# Fitting an antibody to a charged helical surface

A surface rich in lysine and arginine poses a chemical problem. These side chains are long, mobile and well hydrated, so a binder that covers them must make up for the water they lose while accommodating both their charged tips and their hydrocarbon stems. Our target, a helix-turn-helix domain protein from Bacteroidota, offers such a surface.

Target sequence: MIRDSDKITLKQLGGRIKVLRLAKKLTFRKMALRCNVDFSDIQKIESGKVNITVITLIELAKALEVEPMELLNFNES

The binder is an antibody Fv with a heavy chain (HC) and a light chain (LC).

Starting design: VH: EVQLQQSGAELVKPGASVKLSCKASGYTFTDDFMHWVKQRPGRGLEWIGRIDPLLDEAKYNLKFKSKATLTVDKPSSTAYMQLSSLTSEDSAVYYCARGSDELYNAMDYWGQGTTLTVSS VL: QAVVTQESALTTSPGETVTLTCRSSTGADLDDHNVNWVQEKPRHLFTGLIGGDNNRVPGVPARFSGSLIGNKAALTITGAQTEDEAIYFCALDTGSAVVFGGGTKLTVL

Modelled complex:
């Protein structure tokens, strides 16, 4: 389902989300209060374990108060 | 540092209820989950459930859903587990364990355990 | 639901590298879940070792490491010490439930 090469990309996305979440001093549970994504799903996303939809990406960006494109900027870490 | 202090041993009769406590210190109580775990000799560990002290919201292992009730008292940083309709199968050591939000809900710190003996 | 299995016992020697394993009996990938490791020492002394598959709990010695590939999670002790003699449990966190393995008794001779 998820190829090994795709797992690298998903971990990069998760790493970017983590940087932004910690910059706002959010726990997973507090971040989940800001969007329609359960805290356990946010944990899996940060761990690179889930291939997410564009809609989920937009929800995470909303919770982090950034443009969705910033979540795909892996070179910032 | 982080400490979880559990209530003392209990000796109770079948059919009764008991409320076990777990007092947390050394961290912000509402930042992390609290798990409850059952251990019987030679039978390993069973997860009973966890409670989110921030939202006062619990999730349970289906095997324990009608047996256990998890609550918290935020001002005292104390988690509680009530066990109802006790039988000899409930005789065990019960632990609370902190579920670290940042370590993906891992049980990083554990209480010392409370021994429950259900005896007729 | 998922059943998680571990070796019942392993024996190693001081300085040796030993690997403890944790498998899903249903064949489901553990990649979709978080695997945690817990150590039980005598007198019911439980401590967390690894969270989120491979993240050491602060204060846990560097000789402990976690990994996860497919349906197998592993706890590796690189250069085992006599004080590492203990029972080790893996715990599979599915998000809605936690399932413990049966525990591995590690003997260090």
């Amino acid at each position: 389902m998820i190829r090994d090469s795709d797992k690298i990309t998903l971990k990069q996305l998760g790493g970017r989300i983590k940087v932004l979440r910690l910059a706002k001093k959010l726990t997973f549970r507090k971040m989940a209060l800001r969007c329609n994504v359960d805290f356990s799903d946010i944990q899996k996303i940060e761990s690179g374990k889930v291939n997410i939809t564009v809609i989920t990406l937009i929800e995470l960006a909303k919770a982090l108060e950034v443009e969705p494109m910033e979540l795909l900027n892996f070179n910032e870490s | 540092e982080v400490q979880l202090q559990q209530s003392g041993a209990e000796l109770v009769k079948p059919g009764a209820s008991v409320k076990l406590s777990c007092k947390a210190s050394g961290y912000t109580f509402t930042d992390d989950f609290m798990h409850w775990v059952k251990q019987r000799p030679g039978r390993g560990l069973e997860w009973i459930g966890r409670i989110d002290p921030l939202l006062d919201e619990a999730k349970y292992n289906l095997k324990f859903k009608s047996k256990a009730t998890l609550t918290v008292d935020k001002p005292s940083s104390t988690a509680y587990m009530q066990l109802s309709s006790l039988t000899s199968e409930d005789s065990a050591v019960y632990y609370c364990a902190r579920g670290s939000d940042e370590l993906y809900n891992a049980m990083d710190y554990w209480g010392q355990g409370t021994t429950l003996t259900v005896s007729s | 639901q998922a059943v998680v299995t571990q070796e019942s016992a392993l024996t190693t020697s001081p300085g040796e590298t030993v690997t403890l394993t944790c498998r899903s009996s249903t064949g489901a990938d553990l990649d979709d879940h978080n695997v945690n490791w817990v150590q039980e020492k005598p007198r019911h002394l439980f401590t967390g070792l690894i969270g989120g598959d491979n993240n050491r709990v602060p204060g846990v010695p560097a000789r402990f490491s976690g990994s996860l590939i497919g349906n197998k999670a592993a706890l590796t002790i690189t250069g085992a010490q006599t004080e590492d003699e203990a029972i080790y449990f893996c715990a599979l966190d599915t998000g809605s439930a936690v399932v413990f393995g049966g525990g591995t008794k590690l003997t260090v001779l």

Numbering runs sequentially along each chain, without an antibody numbering scheme. Binder residues carry HC or LC, and all others belong to the target. Each candidate is made from the incumbent, the best design so far, and compared with it. All structures here are computed, so every effect on binding is a prediction and not a measurement.

## 1. HC Asp32→Ser + HC Asp52→Trp + LC His33→Glu

This candidate is predicted to impair binding. The heavy chain gives up acids in CDR-H1 and CDR-H2 and gains a bulky indole, while CDR-L1 gains an acid. Neither the starting design nor the candidate can be placed reliably on the target, so contacts cannot explain the result.

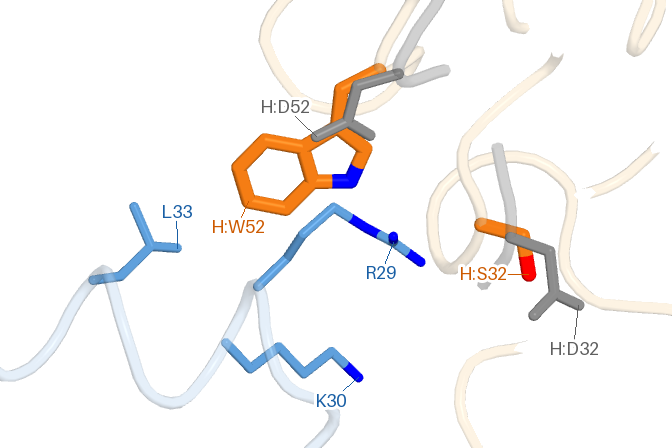
HC Asp52→Trp and HC Asp32→Ser appear with Arg29, Lys30 and Leu33, with old side chains in gray, new ones in orange and target residues in blue. Dashes in these pictures mark polar contacts in a single prediction; the text counts only contacts that most of the models share.

## 2. HC Asp31→Asn

Predicted binding is essentially unchanged. The amide keeps the size of this CDR-H1 side chain and removes its charge, but the binding geometry remains uncertain. The starting design stays the incumbent.

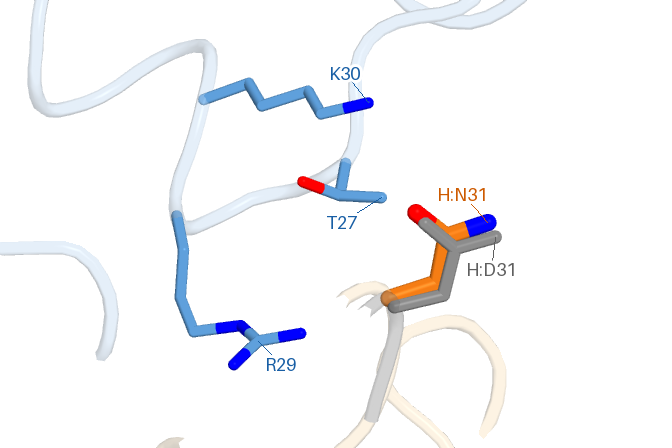
HC Asp31→Asn is shown with target Thr27, Arg29 and Lys30.

## 3. HC Asp52→Leu + HC Tyr104→Asn + LC Thr94→Leu

Together these replacements are predicted to impair binding. Leucines displace polar groups in CDR-H2 and CDR-L3, and a short amide replaces a ring in CDR-H3. With no dependable geometry, we cannot assign the loss to any one of them.

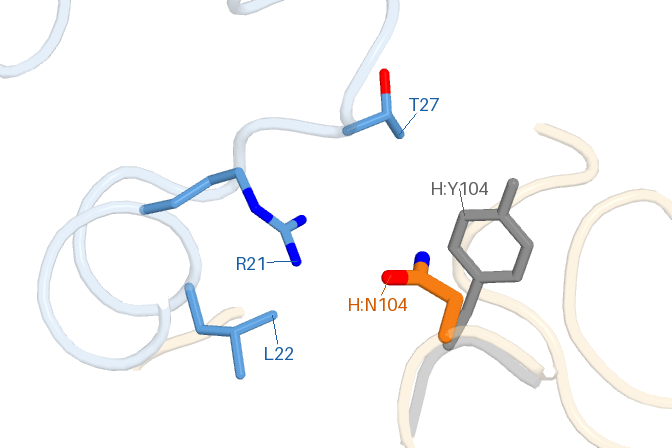
HC Tyr104→Asn is drawn with target Arg21, Leu22 and Thr27, with the old binder laid onto the new pose.

## 4. LC Gly95→Leu

The replacement leaves predicted binding about where it was. The new CDR-L3 leucine rests against target Ser40, whereas the glycine has no reliable placement. A nonpolar group may gain little from meeting a small polar one, and the leucine is not carried forward.

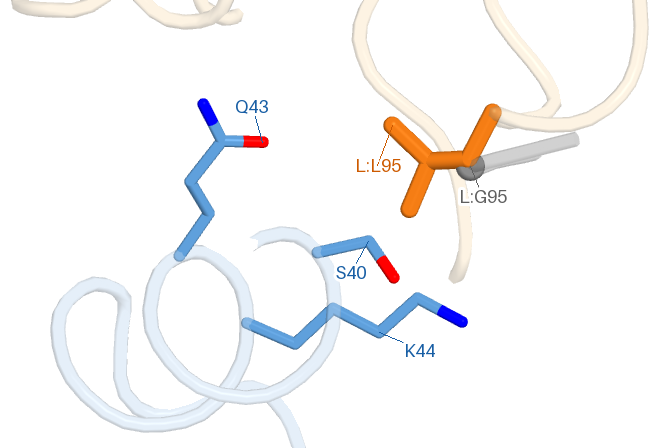
LC Gly95→Leu appears with target Ser40, Gln43 and Lys44.

## 5. HC Phe33→Tyr + HC Asp101→Trp + HC Glu102→Tyr

The prediction is impaired binding. Adjacent CDR-H3 acids become aromatics, and a CDR-H1 ring gains a hydroxyl. Losing negative charge could be costly against a basic target, although neither model is settled enough to show this.

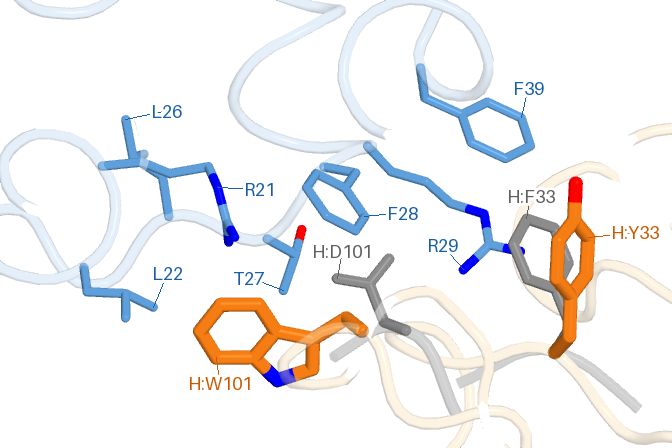
HC Asp101→Trp and HC Phe33→Tyr are shown with target residues including Arg21, Phe28, Arg29 and Phe39.

## 6. HC Asp31→Thr

Threonine here is predicted to impair binding. Asparagine removes the same charge without an evident penalty in candidate 2, so the branched shape of threonine may be the difficulty. No trustworthy contacts are available to test that inference.

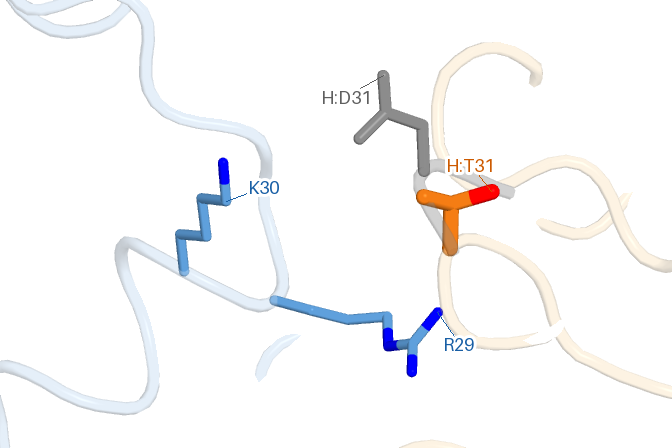
HC Asp31→Thr is drawn with target Arg29 and Lys30.

## 7. HC Asp101→Trp + HC Glu102→Phe + LC Asp53→Gly

This combination is predicted to impair binding. As in candidate 5, rings replace the CDR-H3 acids, and now CDR-L2 loses an acid too. Weaker electrostatic attraction is plausible, but the antibody's position remains unresolved.

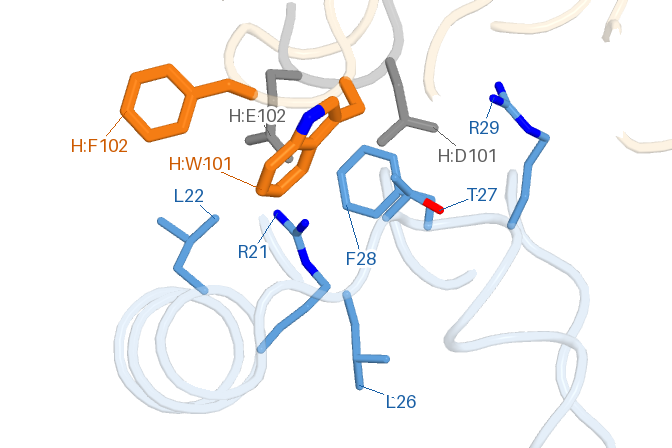
HC Asp101→Trp and HC Glu102→Phe appear with target residues including Arg21, Leu22, Phe28 and Arg29.

## 8. LC His33→Lys

Little change in binding is predicted. CDR-L1 trades a mostly neutral ring for a flexible cation, so added positive charge is not necessarily penalized. Neither version has a well-defined interface, and the incumbent stands.

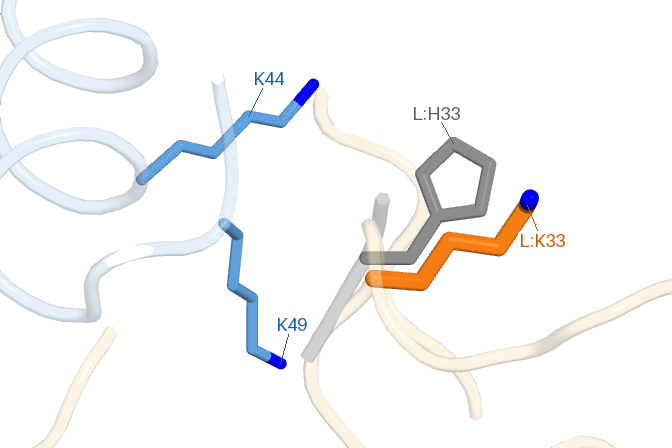
LC His33→Lys is shown with target Lys44 and Lys49.

## 9. HC Glu102→Gln + LC Asp53→Thr + LC Gly95→Leu

These replacements are predicted to impair binding. The leucine alone is neutral in candidate 4, which casts suspicion on the lost acids or on the combination. The models offer no reliable contacts to decide the matter.

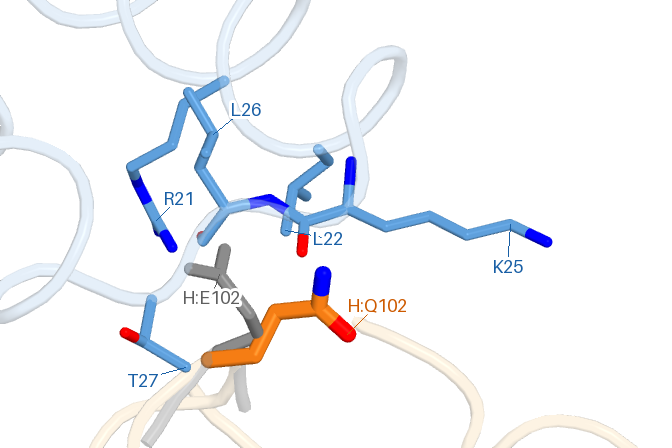
HC Glu102→Gln is drawn with target residues including Arg21, Leu22 and Lys25, with the old binder laid onto the new pose.

## 10. HC Asp101→Ser + LC Asp31→Ser + LC Thr94→Ile

Impaired binding is predicted for this set. Small hydroxyl-bearing residues replace acids in CDR-H3 and CDR-L1, while CDR-L3 becomes more hydrophobic. Charge loss is again a possible cause, though the complex is too uncertain to confirm it.

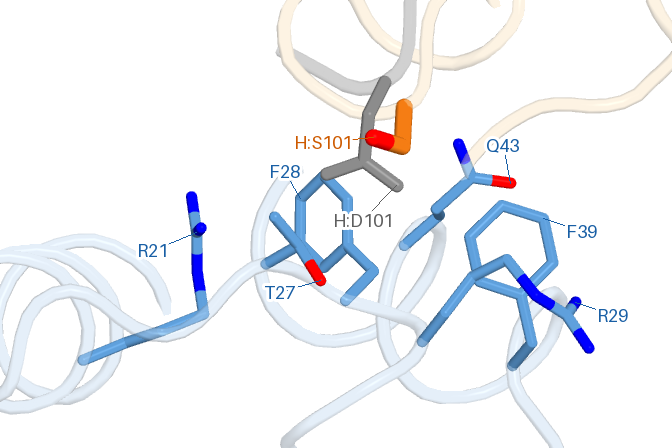
HC Asp101→Ser appears with target residues including Thr27, Phe28 and Arg29.

## 11. HC Tyr104→Lys

This single replacement is predicted to improve binding greatly, and the candidate becomes the incumbent. Where the tyrosine version has no reliable placement, the antibody now adopts a defined one, with HC Lys104 of CDR-H3 lying against target Phe28 and Gln43.

Adding a cation against a basic target may seem odd, but lysine is also a slender, flexible hydrocarbon chain. It may fit where a rigid ring does not, letting nearby acids reach their partners. In this model HC Glu102 forms salt bridges with Lys18 and Arg21, and HC Asp31 pairs with Lys30.

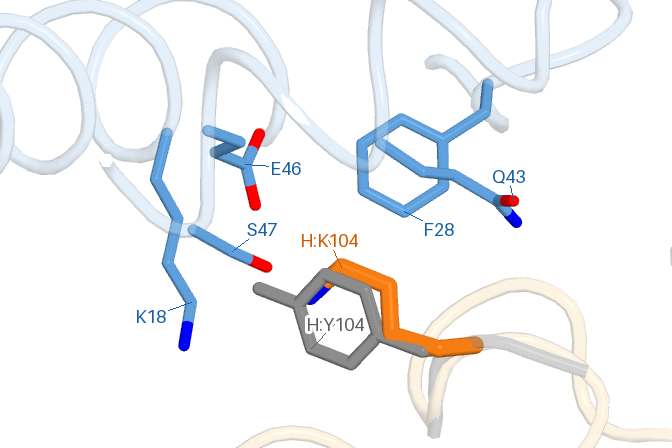
HC Tyr104→Lys is shown with target Lys18, Phe28, Gln43, Glu46 and Ser47.

## 12. HC Asp32→Glu

Lengthening this CDR-H1 acid is predicted to impair binding. Either side chain only grazes target Arg29, so the local contact explains little. Elsewhere, HC Lys104 leaves Phe28 and approaches the like charge of Lys49, while LC Asp31 and LC Asp32 lose their salt bridges to Lys49. HC Asp101 gains a hydrogen bond to the Arg29 backbone, which apparently is not enough compensation.

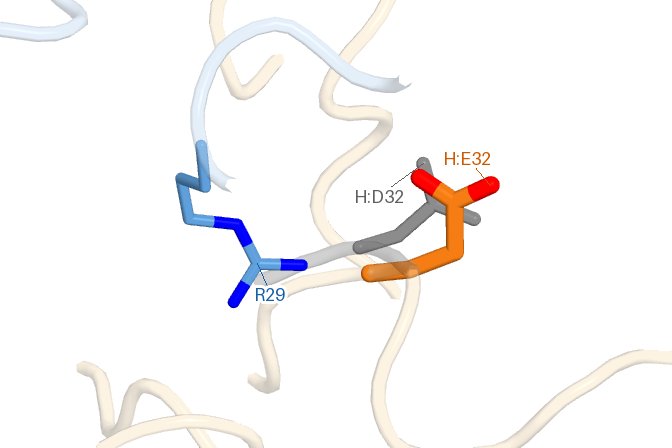
HC Asp32→Glu is drawn with target Arg29.

## 13. HC Asp31→Phe + HC Glu102→Phe + LC Asp53→Gly

This candidate is predicted to impair binding severely. In the incumbent, HC Asp31 touches Thr27 and pairs with Lys30, HC Glu102 bridges to Lys18 and Arg21, and LC Asp53 hydrogen-bonds to Ser47. Phenylalanine and glycine cannot reproduce these polar side-chain interactions, which probably explains why the defined binding geometry disappears.

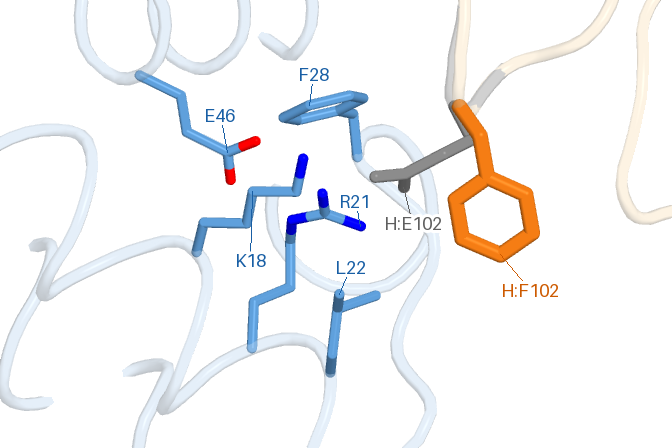
HC Glu102→Phe appears with target residues including Lys18, Arg21 and Glu46, with the candidate laid onto the incumbent's pose.

## 14. HC Asp31→Gly + HC Lys104→Arg + LC Val57→Ala

A large impairment of binding is predicted, and the antibody loses its reliable placement. Glycine removes the acid that pairs with Lys30. Arginine keeps the charge of HC Lys104, but its broad, flat tip may sit poorly by Phe28 and Gln43. LC Val57 has no consistent target contact, though an indirect effect is possible. The three contributions cannot be separated.

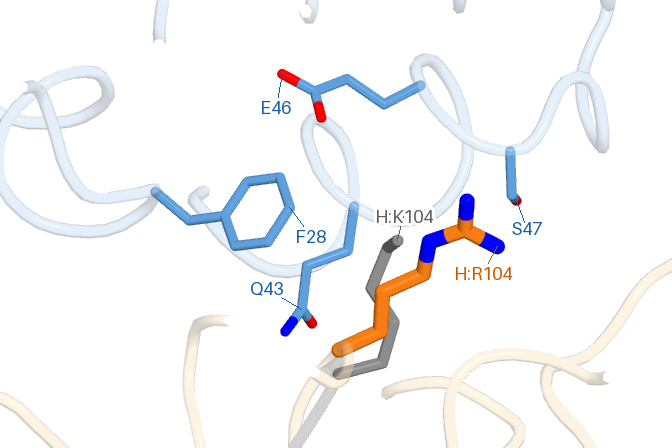
HC Lys104→Arg is shown with target Phe28, Gln43, Glu46 and Ser47.

## 15. HC Leu54→Asp + HC Glu102→Tyr + LC Asp53→Leu

These replacements are predicted to impair binding sharply. HC Leu54 in CDR-H2 lies against Arg29, so aspartate offers a complementary charge at the expense of nonpolar surface. Meanwhile the other replacements remove the acids serving Lys18, Arg21 and Ser47. No dependable complex remains, and any benefit from the new acid seems to be overwhelmed.

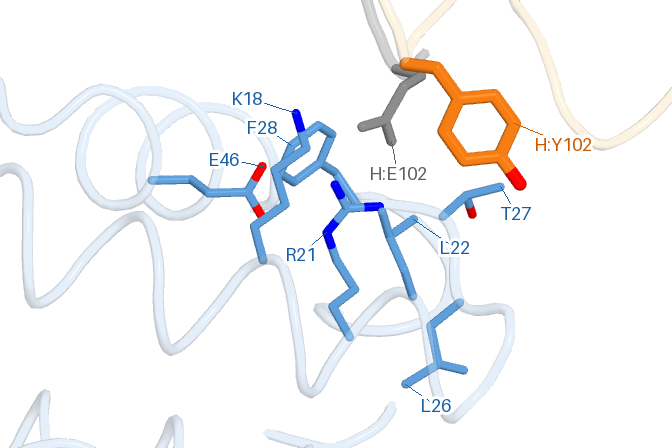
HC Glu102→Tyr is drawn with target residues including Lys18, Arg21 and Glu46, with the candidate laid onto the incumbent's pose.

## 16. HC Thr30→Asp + HC Asp31→Asn + HC Asp32→Glu

This CDR-H1 set is predicted to improve binding, and all three replacements enter the incumbent. HC Asp30 keeps the backbone hydrogen bond to Arg29 and adds a salt bridge with Lys30. HC Asn31 retains the contact with Thr27 and its own backbone bond to Arg29, while exchanging the salt bridge to Lys30 for a hydrogen bond. HC Glu32 still only brushes Arg29.

Elsewhere, HC Leu54 gains contact with Lys30, and HC Asp101 bonds to the Arg29 backbone. As in candidate 12, HC Lys104 leaves Phe28, and LC Asp31 and LC Asp32 lose their bridges to Lys49. Because the glutamate alone is unfavorable, the fuller engagement of Lys30 is a plausible source of the gain.

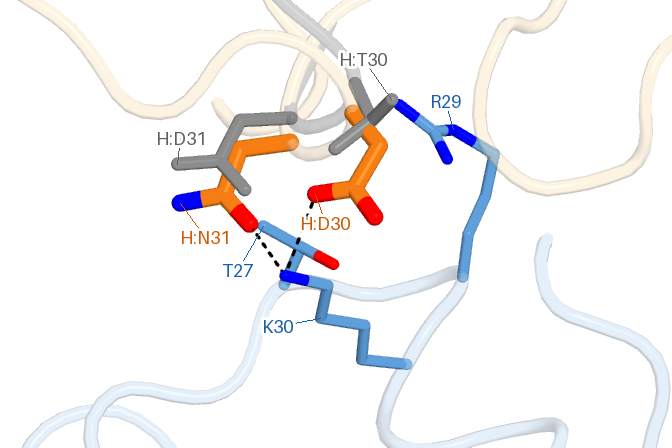
HC Asp31→Asn and HC Thr30→Asp appear with target Thr27, Arg29 and Lys30.

## 17. HC Thr28→Ser + HC Asp30→Glu + HC Asp52→Leu

Binding is predicted to be greatly impaired, and the geometry becomes uncertain. HC Asp52 lies against Arg29 and forms a salt bridge with it, which leucine cannot do. The longer HC Glu30 may also disturb the pairing with Lys30, a residue that HC Thr28 scarcely reaches. The lost bridge to Arg29 is a reasonable suspect, but it is not tested alone.

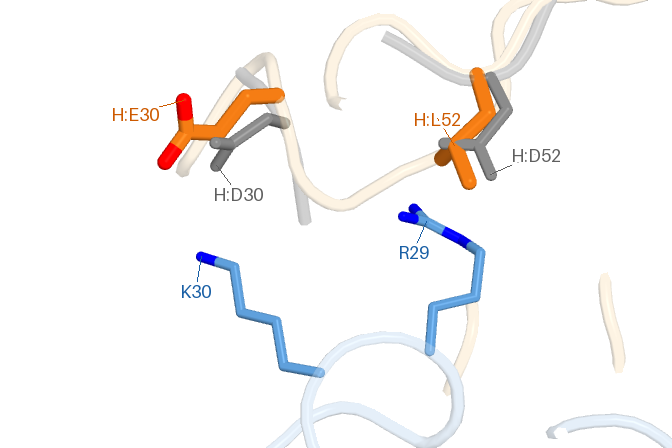
HC Asp52→Leu and HC Asp30→Glu are shown with target Arg29 and Lys30, with the candidate laid onto the incumbent's pose.

## 18. HC Phe33→Thr + LC Asp29→Val + LC Ala97→Thr

The combination is predicted to improve binding and is carried forward. HC Phe33 rests against Arg29 and Phe39, whereas the smaller threonine only skims Arg29. Neither light-chain position contacts the target consistently before or after, and HC Lys104 loses a hydrogen bond to Ser47. The contacts therefore do not explain the gain. Less crowding or better loop conformations are possibilities.

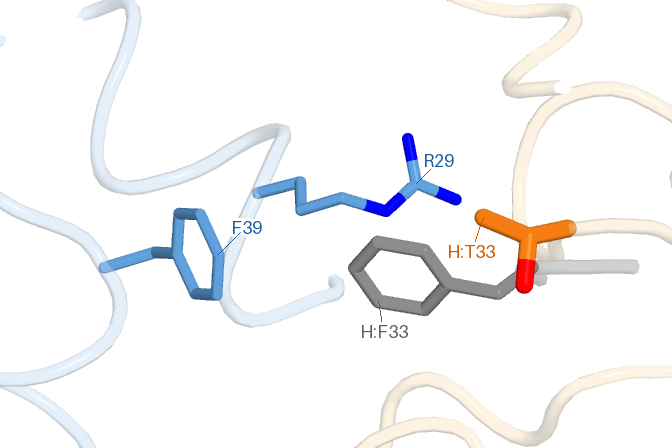
HC Phe33→Thr is drawn with target Arg29 and Phe39.

## The resulting design

Candidate 18 is the best overall, with predicted binding far better than the start and a moderately confident modelled interface. It carries HC Thr30→Asp + HC Asp31→Asn + HC Asp32→Glu + HC Phe33→Thr + HC Tyr104→Lys + LC Asp29→Val + LC Ala97→Thr.

Final design: VH: EVQLQQSGAELVKPGASVKLSCKASGYTFDNETMHWVKQRPGRGLEWIGRIDPLLDEAKYNLKFKSKATLTVDKPSSTAYMQLSSLTSEDSAVYYCARGSDELKNAMDYWGQGTTLTVSS VL: QAVVTQESALTTSPGETVTLTCRSSTGAVLDDHNVNWVQEKPRHLFTGLIGGDNNRVPGVPARFSGSLIGNKAALTITGAQTEDEAIYFCALDTGSTVVFGGGTKLTVL

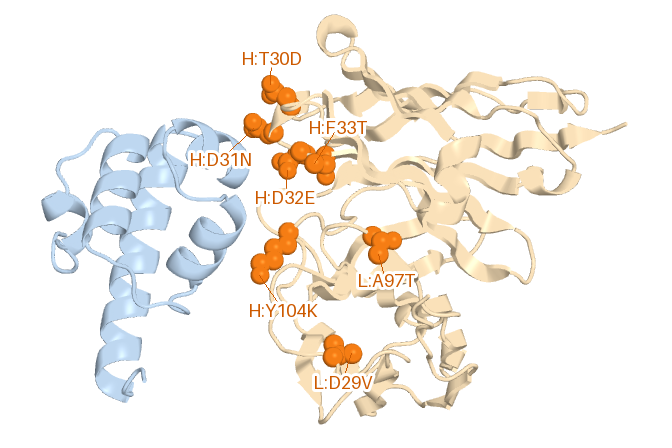
The final complex shows the target in pale blue and the binder in pale orange, with side chains that differ from the start as orange spheres.

## What this target wants

The predictions favor a heavy-chain-led interface that places acids against the target's helical bases. HC Asp30 pairs with Lys30, HC Asp52 and HC Asp101 with Arg29, and HC Glu102 with Lys18 and Arg21. HC Asp101 also bonds to the backbone of Phe28 and Arg29, while LC Asp53 pairs with Lys49 in a target loop. Around these charges, the model places a small hydrogen-bonding residue, HC Asn31, by Thr27 and Lys30, and a nonpolar one, HC Leu54, against Arg29, Lys30 and Leu33.

At HC position 104 the predictions favor lysine, the only replacement that yields a large gain alone. It ends up against Gln43, although its closeness to Lys49, like that of HC Glu102 to Glu46, leaves the charge match imperfect.

The predictions disfavor exchanging the acids at HC positions 52, 101 and 102 or LC position 53 for neutral or bulky groups, with the caution that all such candidates carry several replacements. Conservative changes also need care, since HC Asp32→Glu is unfavorable alone yet belongs to a favorable set. Where a charge sits, and what surrounds it, appears to matter more than net charge.